The target is a DUF7674 domain-containing protein from Chryseobacterium.

Target sequence: MNHTEAVAEIIKVIPETKEEFQESYKTKSPYMVINVFTRQIKKLIRDNDQKILLKSIRKMNQLYNKGDQALKNAIENIFIYSLDSFTFSSEPAYKKMIFDKMSLSLQNNYLHQVYKSGI

Starting minibinder sequence: SLEEVKRRVRRVARRKGLPKEALDYAIDLVEELSRKGVPLDEIEDYGIVVLAAAADGDDFREIRELIQMSVRH

Computed backbone of the complex, before any changes:
């Protein structure tokens, strides 16, 4: 799955991103695509929209599992890297809910980043 | 603050062992977007995007250009 296919998958979960992806610059790189999706997930957390949030995390699992190397790298370096910063003020139970919804592969990547960076 | 954003971006580049050129590109972008009135959280996210491309060995200069074009109205 390349980043162009990922755009279609993201729109299925968050239809509002269709308008944002109409900007051709936001669809030209896996880093831009994953940045859009990650920022939408941040908004869902702020809005406490748990139904769409959990669907979005499940979609991120699918993108990571089926993605080409470039898409996987974007997820690791943008979404996983950012995870602590956008859940910092969240209640521990809410952070755990998000983490537990992530696939084992994403959980392991997160733990490796936390361990290596000393966070 | 912008200075805190820059510190966090520099920390990311150092921890990932990225070349100075990639860091300079990210910091230049962060400063440019701040002058354009982009919110600080969005600025930091774009700085991280440039560094993410650099970490993967991709063309982070092209990614910076894409970001610059995407924030125009």
């Amino acid at each position: 799955m390349n980043h162009t296919e990922a755009v279609a998958e993201i729109i299925k979960v968050i239809p509002e991103t269709k308008e944002e992806f109409q900007e051709s610059y936001k669809t030209k790189s896996p880093y831009m695509v994953i940045n859009v999706f990650t920022r939408q997930i941040k908004k869902l957390i702020r809005d406490n929209d748990q139904k769409i949030l959990l669907k979005s995390i499940r979609k991120m699992n699918q993108l990571y599992n089926k993605g080409d190397q470039a898409l996987k790298n974007a997820i690791e370096n943008i979404f996983i890297y950012s995870l602590d910063s956008f859940t910092f003020s969240s209640e521990p139970a809410y952070k755990k809910m998000i983490f537990d919804k992530m696939s084992l592969s994403l959980q392991n990547n997160y733990l490796h980043q936390v361990y290596k960076s000393g966070i | 603050s912008l200075e805190e954003v820059k510190r966090r971006v520099r920390r990311v580049a150092r921890r990932k062992g990225l070349p100075k050129e990639a860091l300079d590109y990210a910091i230049d972008l962060v400063e440019e977007l701040s002058r354009k009135g982009v919110p600080l959280d969005e600025i930091e996210d774009y700085g991280i995007v440039v560094l993410a491309a650099a970490a993967d060995g991709d063309d982070f200069r092209e990614i910076r250009e894409l970001i610059q074009m995407s924030v125009r109205h």

Every structure and every effect on binding described here is computed rather than measured.

## Round 1: Glu42Gln

With Glu42Gln, in binder helix 3, the design ranks worse than the start, which remains the incumbent. Glutamine rests against target Arg39 as glutamate did, but the binder's nearby Asp41 and Asp45 both lose their salt bridges to that arginine. The substitution keeps the shape and removes a negative charge, which suggests that the three acids hold Arg39 together.

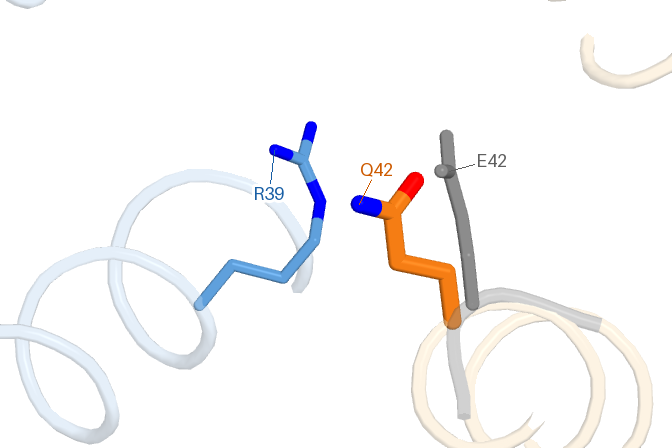
Glu42Gln beside target Arg39, with the old side chain in gray, the new one in orange and the target in blue. The close-ups each come from a single predicted structure, whose polar contacts are dashed; the discussion ignores those that don't recur across predictions.

## Round 2: Asp58Ala/His73Asn

Asp58Ala/His73Asn is expected to be a stronger binder and becomes the incumbent. In a binder loop, Ala58 keeps the aspartate's contact with target Tyr31 but gives up its hydrogen bond, while binder Arg15 loses contact with target Ser117. Binder position 73 has no steady target partner before or after. Removing a charge beside an aromatic ring may help, but neither substitution can be credited alone.

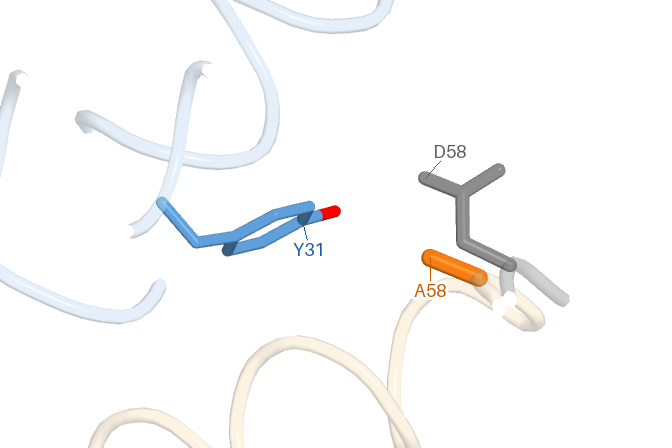
Asp58Ala beside target Tyr31.

## Round 3: Asp56Ser

Asp56Ser ranks about level with the incumbent and is not kept. Like the aspartate, the serine in helix 3 hydrogen-bonds to target Tyr31 and Asn77 and lies against Tyr31 and Asn73. A small neutral hydroxyl appears able to do the carboxylate's work here.

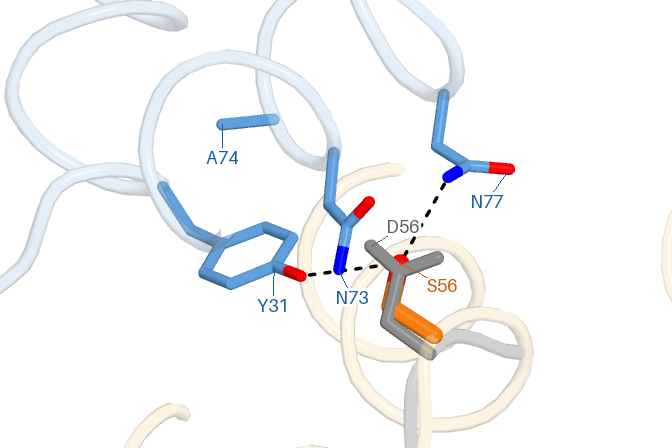
Asp56Ser among target Tyr31, Asn73, Ala74 and Asn77.

## Round 4: Val49Glu

Val49Glu ranks far worse. The valine, in helix 3, sits against target Tyr31 and Asn35, whereas the variant cannot be placed on the target reliably, so its contacts are unknown. A likely cause is the cost of stripping water from a charged group in a space that suits a compact hydrophobic one.

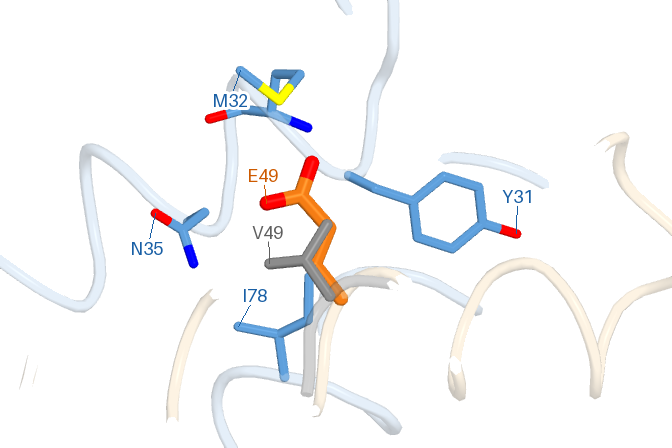
Val49Glu with target Tyr31, Met32, Asn35 and Ile78.

## Round 5: Ile67Met

The Ile67Met variant is expected to be a much weaker binder. Ile67, in binder helix 4, makes a hydrophobic contact with target Met32, and with methionine no trustworthy complex emerges. Both side chains are nonpolar, so the difference may lie in shape: isoleucine is branched and fairly rigid, while methionine is long and flexible.

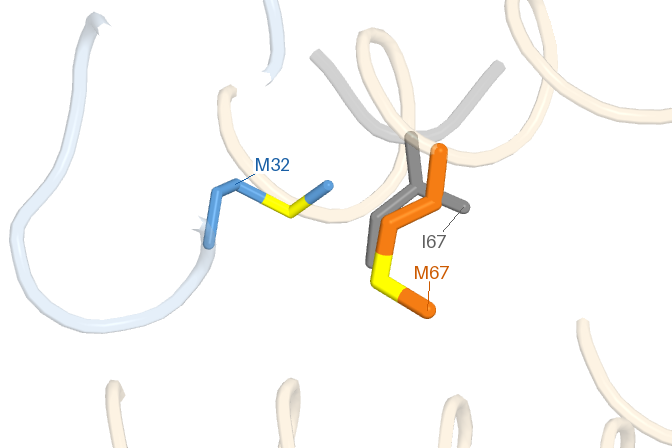
Ile67Met beside target Met32.

## Round 6: Ala52Phe

Ala52Phe, in helix 3, ranks far worse than the incumbent. Alanine nestles among target Tyr31, Asn77 and Ile78, and phenylalanine keeps Tyr31 and Asn77 but loses Ile78. Binder Glu44 gains a hydrogen bond to target Tyr81, yet binder Ala53 parts from Tyr31, and the salt bridges from Asp41 and Asp45 to target Arg39 disappear. Such scattered changes suggest that the ring is too large and displaces the helix.

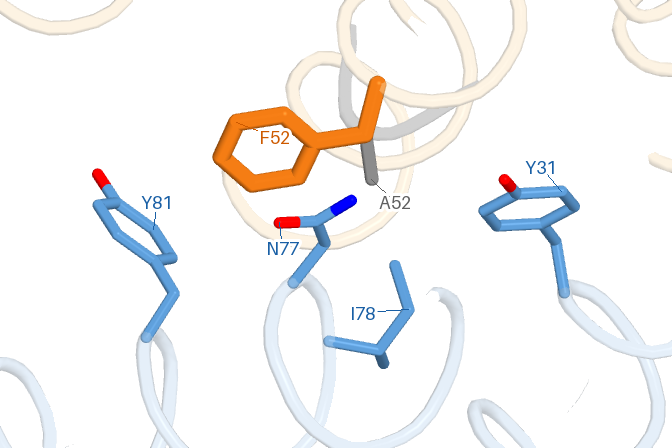
Ala52Phe among target Tyr31, Asn77, Ile78 and Tyr81.

## Round 7: Val12Tyr

Val12Tyr ranks better and joins Asp58Ala/His73Asn in the incumbent. From helix 1, the tyrosine preserves valine's contact with target Tyr81 and adds a hydrogen bond to the backbone of target Asn77. The gain plausibly comes from its reach, with a ring for packing and a hydroxyl at the tip for a polar partner.

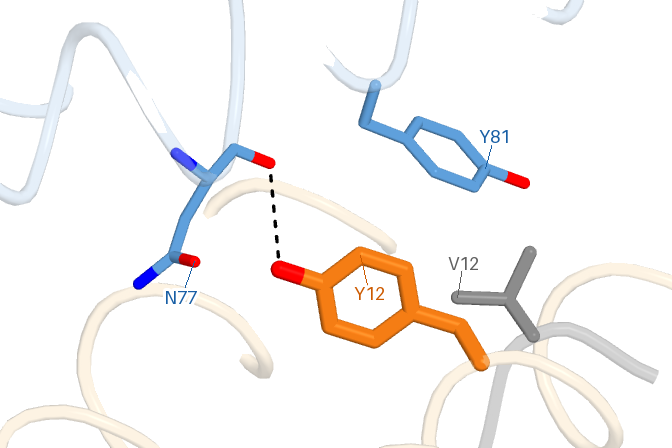
Val12Tyr with target Asn77 and Tyr81.

## Round 8: Ile43Val

Ile43Val leaves predicted binding essentially unchanged, and the incumbent stands. Although this position lies in helix 3, neither side chain touches the target consistently, which probably explains why trimming a carbon matters so little.

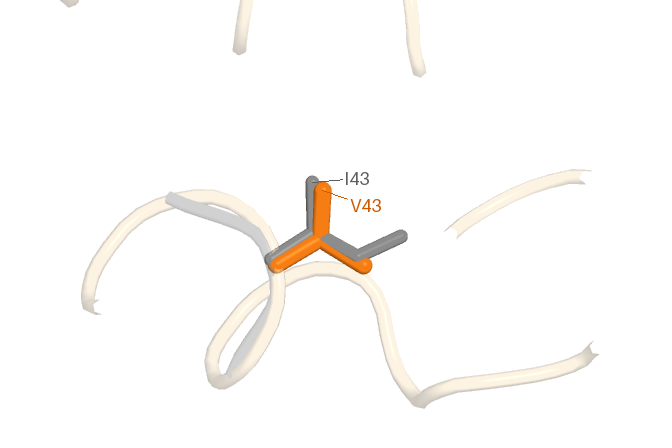
Ile43Val, with no target residue near enough to be drawn.

## Round 9: Met69Leu

The ranking hardly moves with Met69Leu, so the methionine stays. Either residue leans from helix 4 against target Tyr25. This contact seems to accept hydrophobic side chains of similar size and different shape.

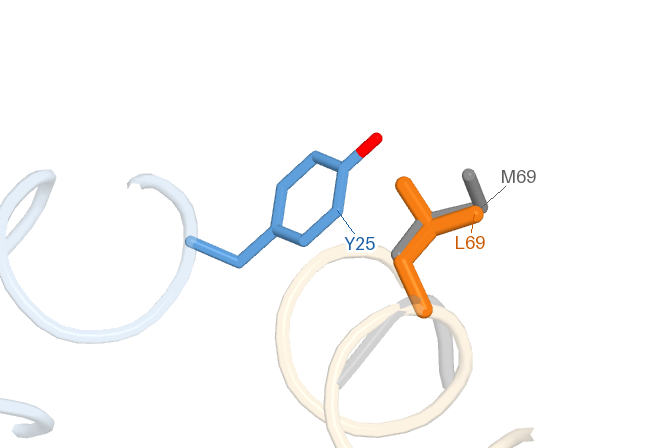
Met69Leu beside target Tyr25.

## Round 10: Arg15Glu

Arg15Glu, a charge reversal in helix 1, ranks on a par with the incumbent and is not carried forward. The arginine touches target Ser117 in the current incumbent, while the glutamate hydrogen-bonds to target Tyr81, and binder Ile48 loses its contact with that ring. The gains and losses may cancel, or the position may simply contribute little.

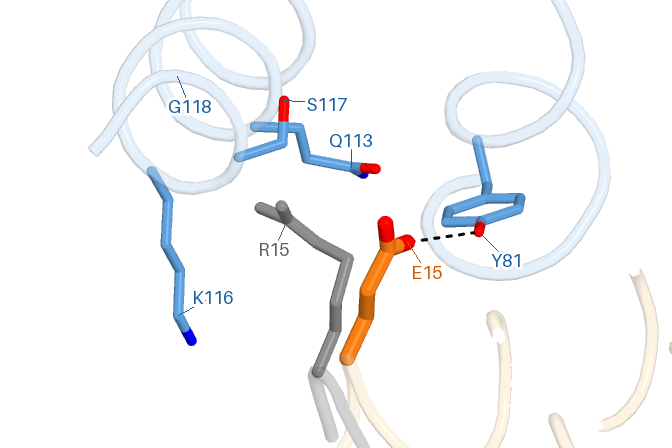
Arg15Glu with target Tyr81, Gln113, Lys116, Ser117 and Gly118.

## Round 11: Tyr12Leu/Ser70Asn

Tyr12Leu/Ser70Asn is expected to be a far weaker binder. Leu12 still meets target Tyr81 but has no hydroxyl for the backbone of target Asn77. In helix 4, Ser70 only grazes target Glu23, Tyr25, Lys26 and Met32, whereas Asn70 settles against Tyr25.

Elsewhere, binder Ile48 and Ile63 gain contacts with target Ile78 and Tyr31, respectively, and binder Asp56 gains a hydrogen bond to target Asn73. However, the binder's Asp41, Glu42 and Asp45 all let go of target Arg39. The binder may have shifted at the expense of its acidic patch, though the roles of the two substitutions cannot be separated.

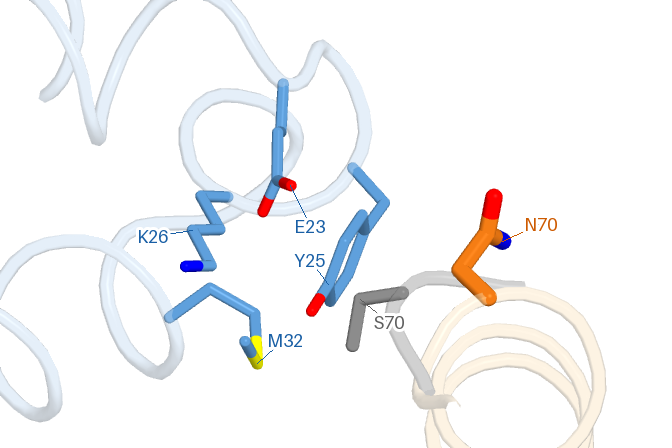
Ser70Asn among target Glu23, Tyr25, Lys26 and Met32.

## Round 12: Ala55Leu

With Ala55Leu, the design ranks worse. Both side chains merely brush target Asn77 from helix 3, but the neighbours change: binder Lys16 and Asp56 lose their hydrogen bonds to Asn77, and Asp56 gains one to target Asn73. The extra bulk seems to disturb this polar network without adding useful packing.

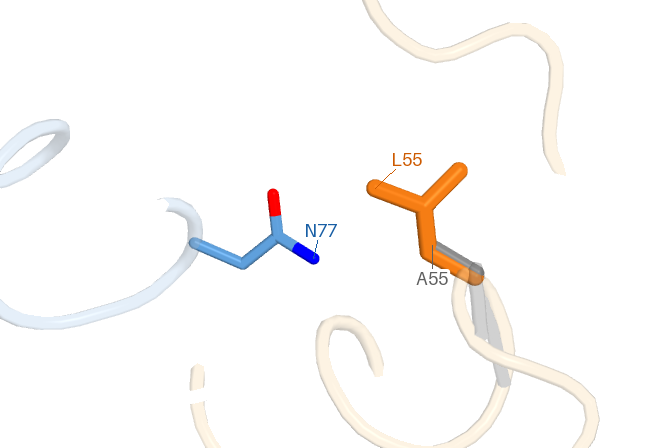
Ala55Leu beside target Asn77.

## Round 13: Asp56Glu/Ile63Arg

Asp56Glu/Ile63Arg ranks far worse. In the incumbent, Asp56 hydrogen-bonds to target Tyr31 and Asn77, and Ile63 in helix 4 lightly touches target Ser29. The variant has no dependable bound arrangement to compare. Glutamate could overshoot its partners, or arginine could bring unwelcome bulk and charge, and either or both may be responsible.

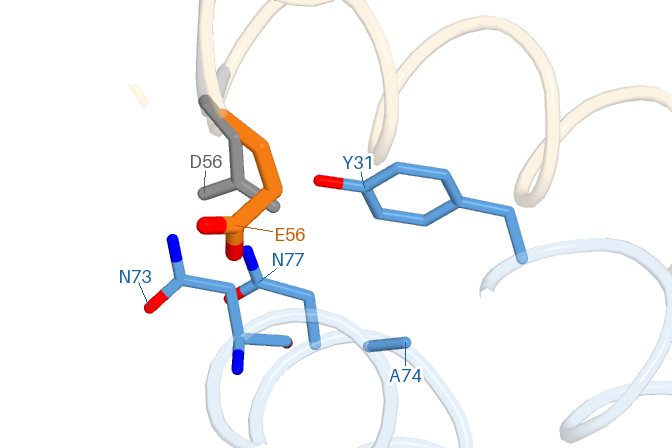
Asp56Glu, laid onto the incumbent's pose, with target Tyr31, Asn73, Ala74 and Asn77.

## Round 14: Asp41Glu

A weaker binder is expected from Asp41Glu. The longer acid in helix 3 forms its salt bridge with target Arg46 instead of Arg39, while binder Glu42 picks up a bridge to Arg39. Since the charge is unchanged and salt bridges still form, the contacts do not clearly explain the decline, though the placement of the charge may matter.

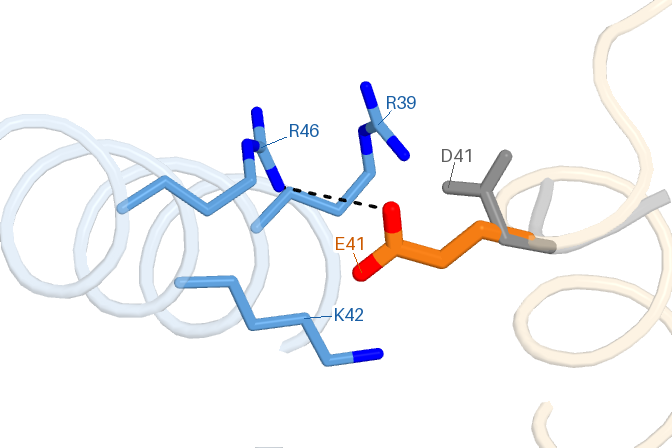
Asp41Glu with target Arg39, Lys42 and Arg46.

## Round 15: Ala58Trp

Ala58Trp ranks far worse than the incumbent. Tryptophan maintains the loop's contact with target Tyr31, but binder Ala52 loses target Ile78. That is a modest change for so large a drop; perhaps the bulky ring keeps helix 3 from seating fully.

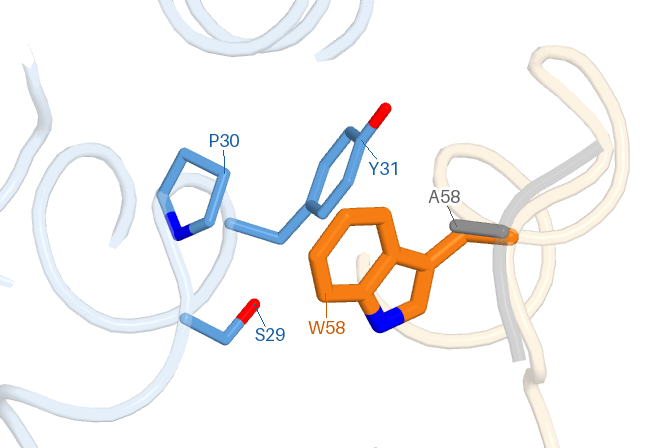
Ala58Trp beside target Ser29, Pro30 and Tyr31.

## Round 16: Asp56Ser

Tried on the current incumbent, Asp56Ser ranks better and is kept. Serine again preserves the hydrogen bonds to target Tyr31 and Asn77 and the packing against Tyr31 and Asn73, while binder Ile48 loses contact with target Tyr81. These contacts do not explain the gain.

The same substitution is neutral in round 3, and the only sequence difference since is Val12Tyr. Binder Tyr12 also engages target Asn77, so the two positions may influence each other, although variation between predictions is also possible.

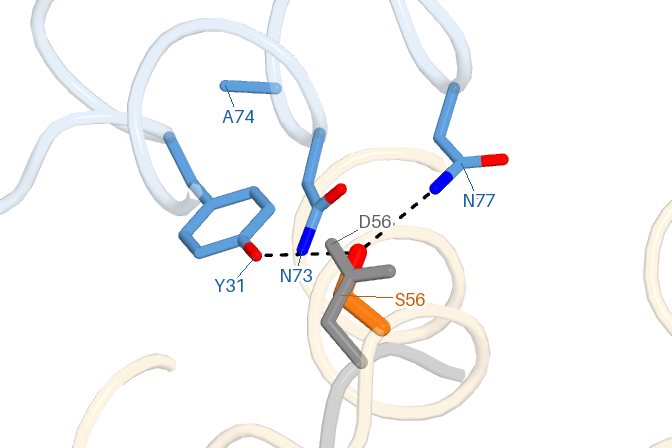
Asp56Ser with target Tyr31, Asn73, Ala74 and Asn77.

## The resulting design

The best design carries Val12Tyr/Asp56Ser/Asp58Ala/His73Asn. It is expected to be a much stronger binder than the start, and its interface is predicted with confidence.

Final sequence: SLEEVKRRVRRYARRKGLPKEALDYAIDLVEELSRKGVPLDEIEDYGIVVLAAAASGADFREIRELIQMSVRN

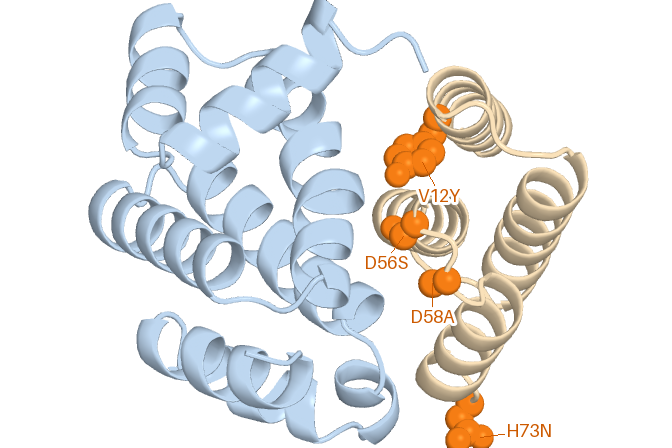
The whole final complex, with the target in pale blue, the binder in pale orange and the side chains that differ from the start as orange spheres.

## What this target wants from a binder

Around target Tyr31, Asn77 and Ile78, the predictions favor compact binder side chains: nonpolar Val49, Ala52, Ala53 and Ala58, with a short hydrogen-bonding residue, preferably serine, at 56. From helix 1 they favor Tyr12, which combines packing against target Tyr81 with a hydrogen bond to the Asn77 backbone, while binder Lys16 also bonds to Asn77.

Opposite target Arg39 and Lys42, they favor the binder's acidic patch of Asp41, Glu42 and Asp45. In helix 4, branched Ile67 suits target Met32, flanked by binder Leu66, Met69 and Ser70 against target Lys28, Tyr25 and Lys26, respectively. Binder positions 15, 43 and 69 each tolerate the one alternative tried.

The predictions argue against a charge at binder position 49, bulk at 52, 55 or 58, methionine at 67, neutralizing Glu42 and lengthening Asp41. Several poorly ranked variants gain contacts while losing others, so a new contact is best weighed against what it costs around target Arg39, Asn77 and Ile78.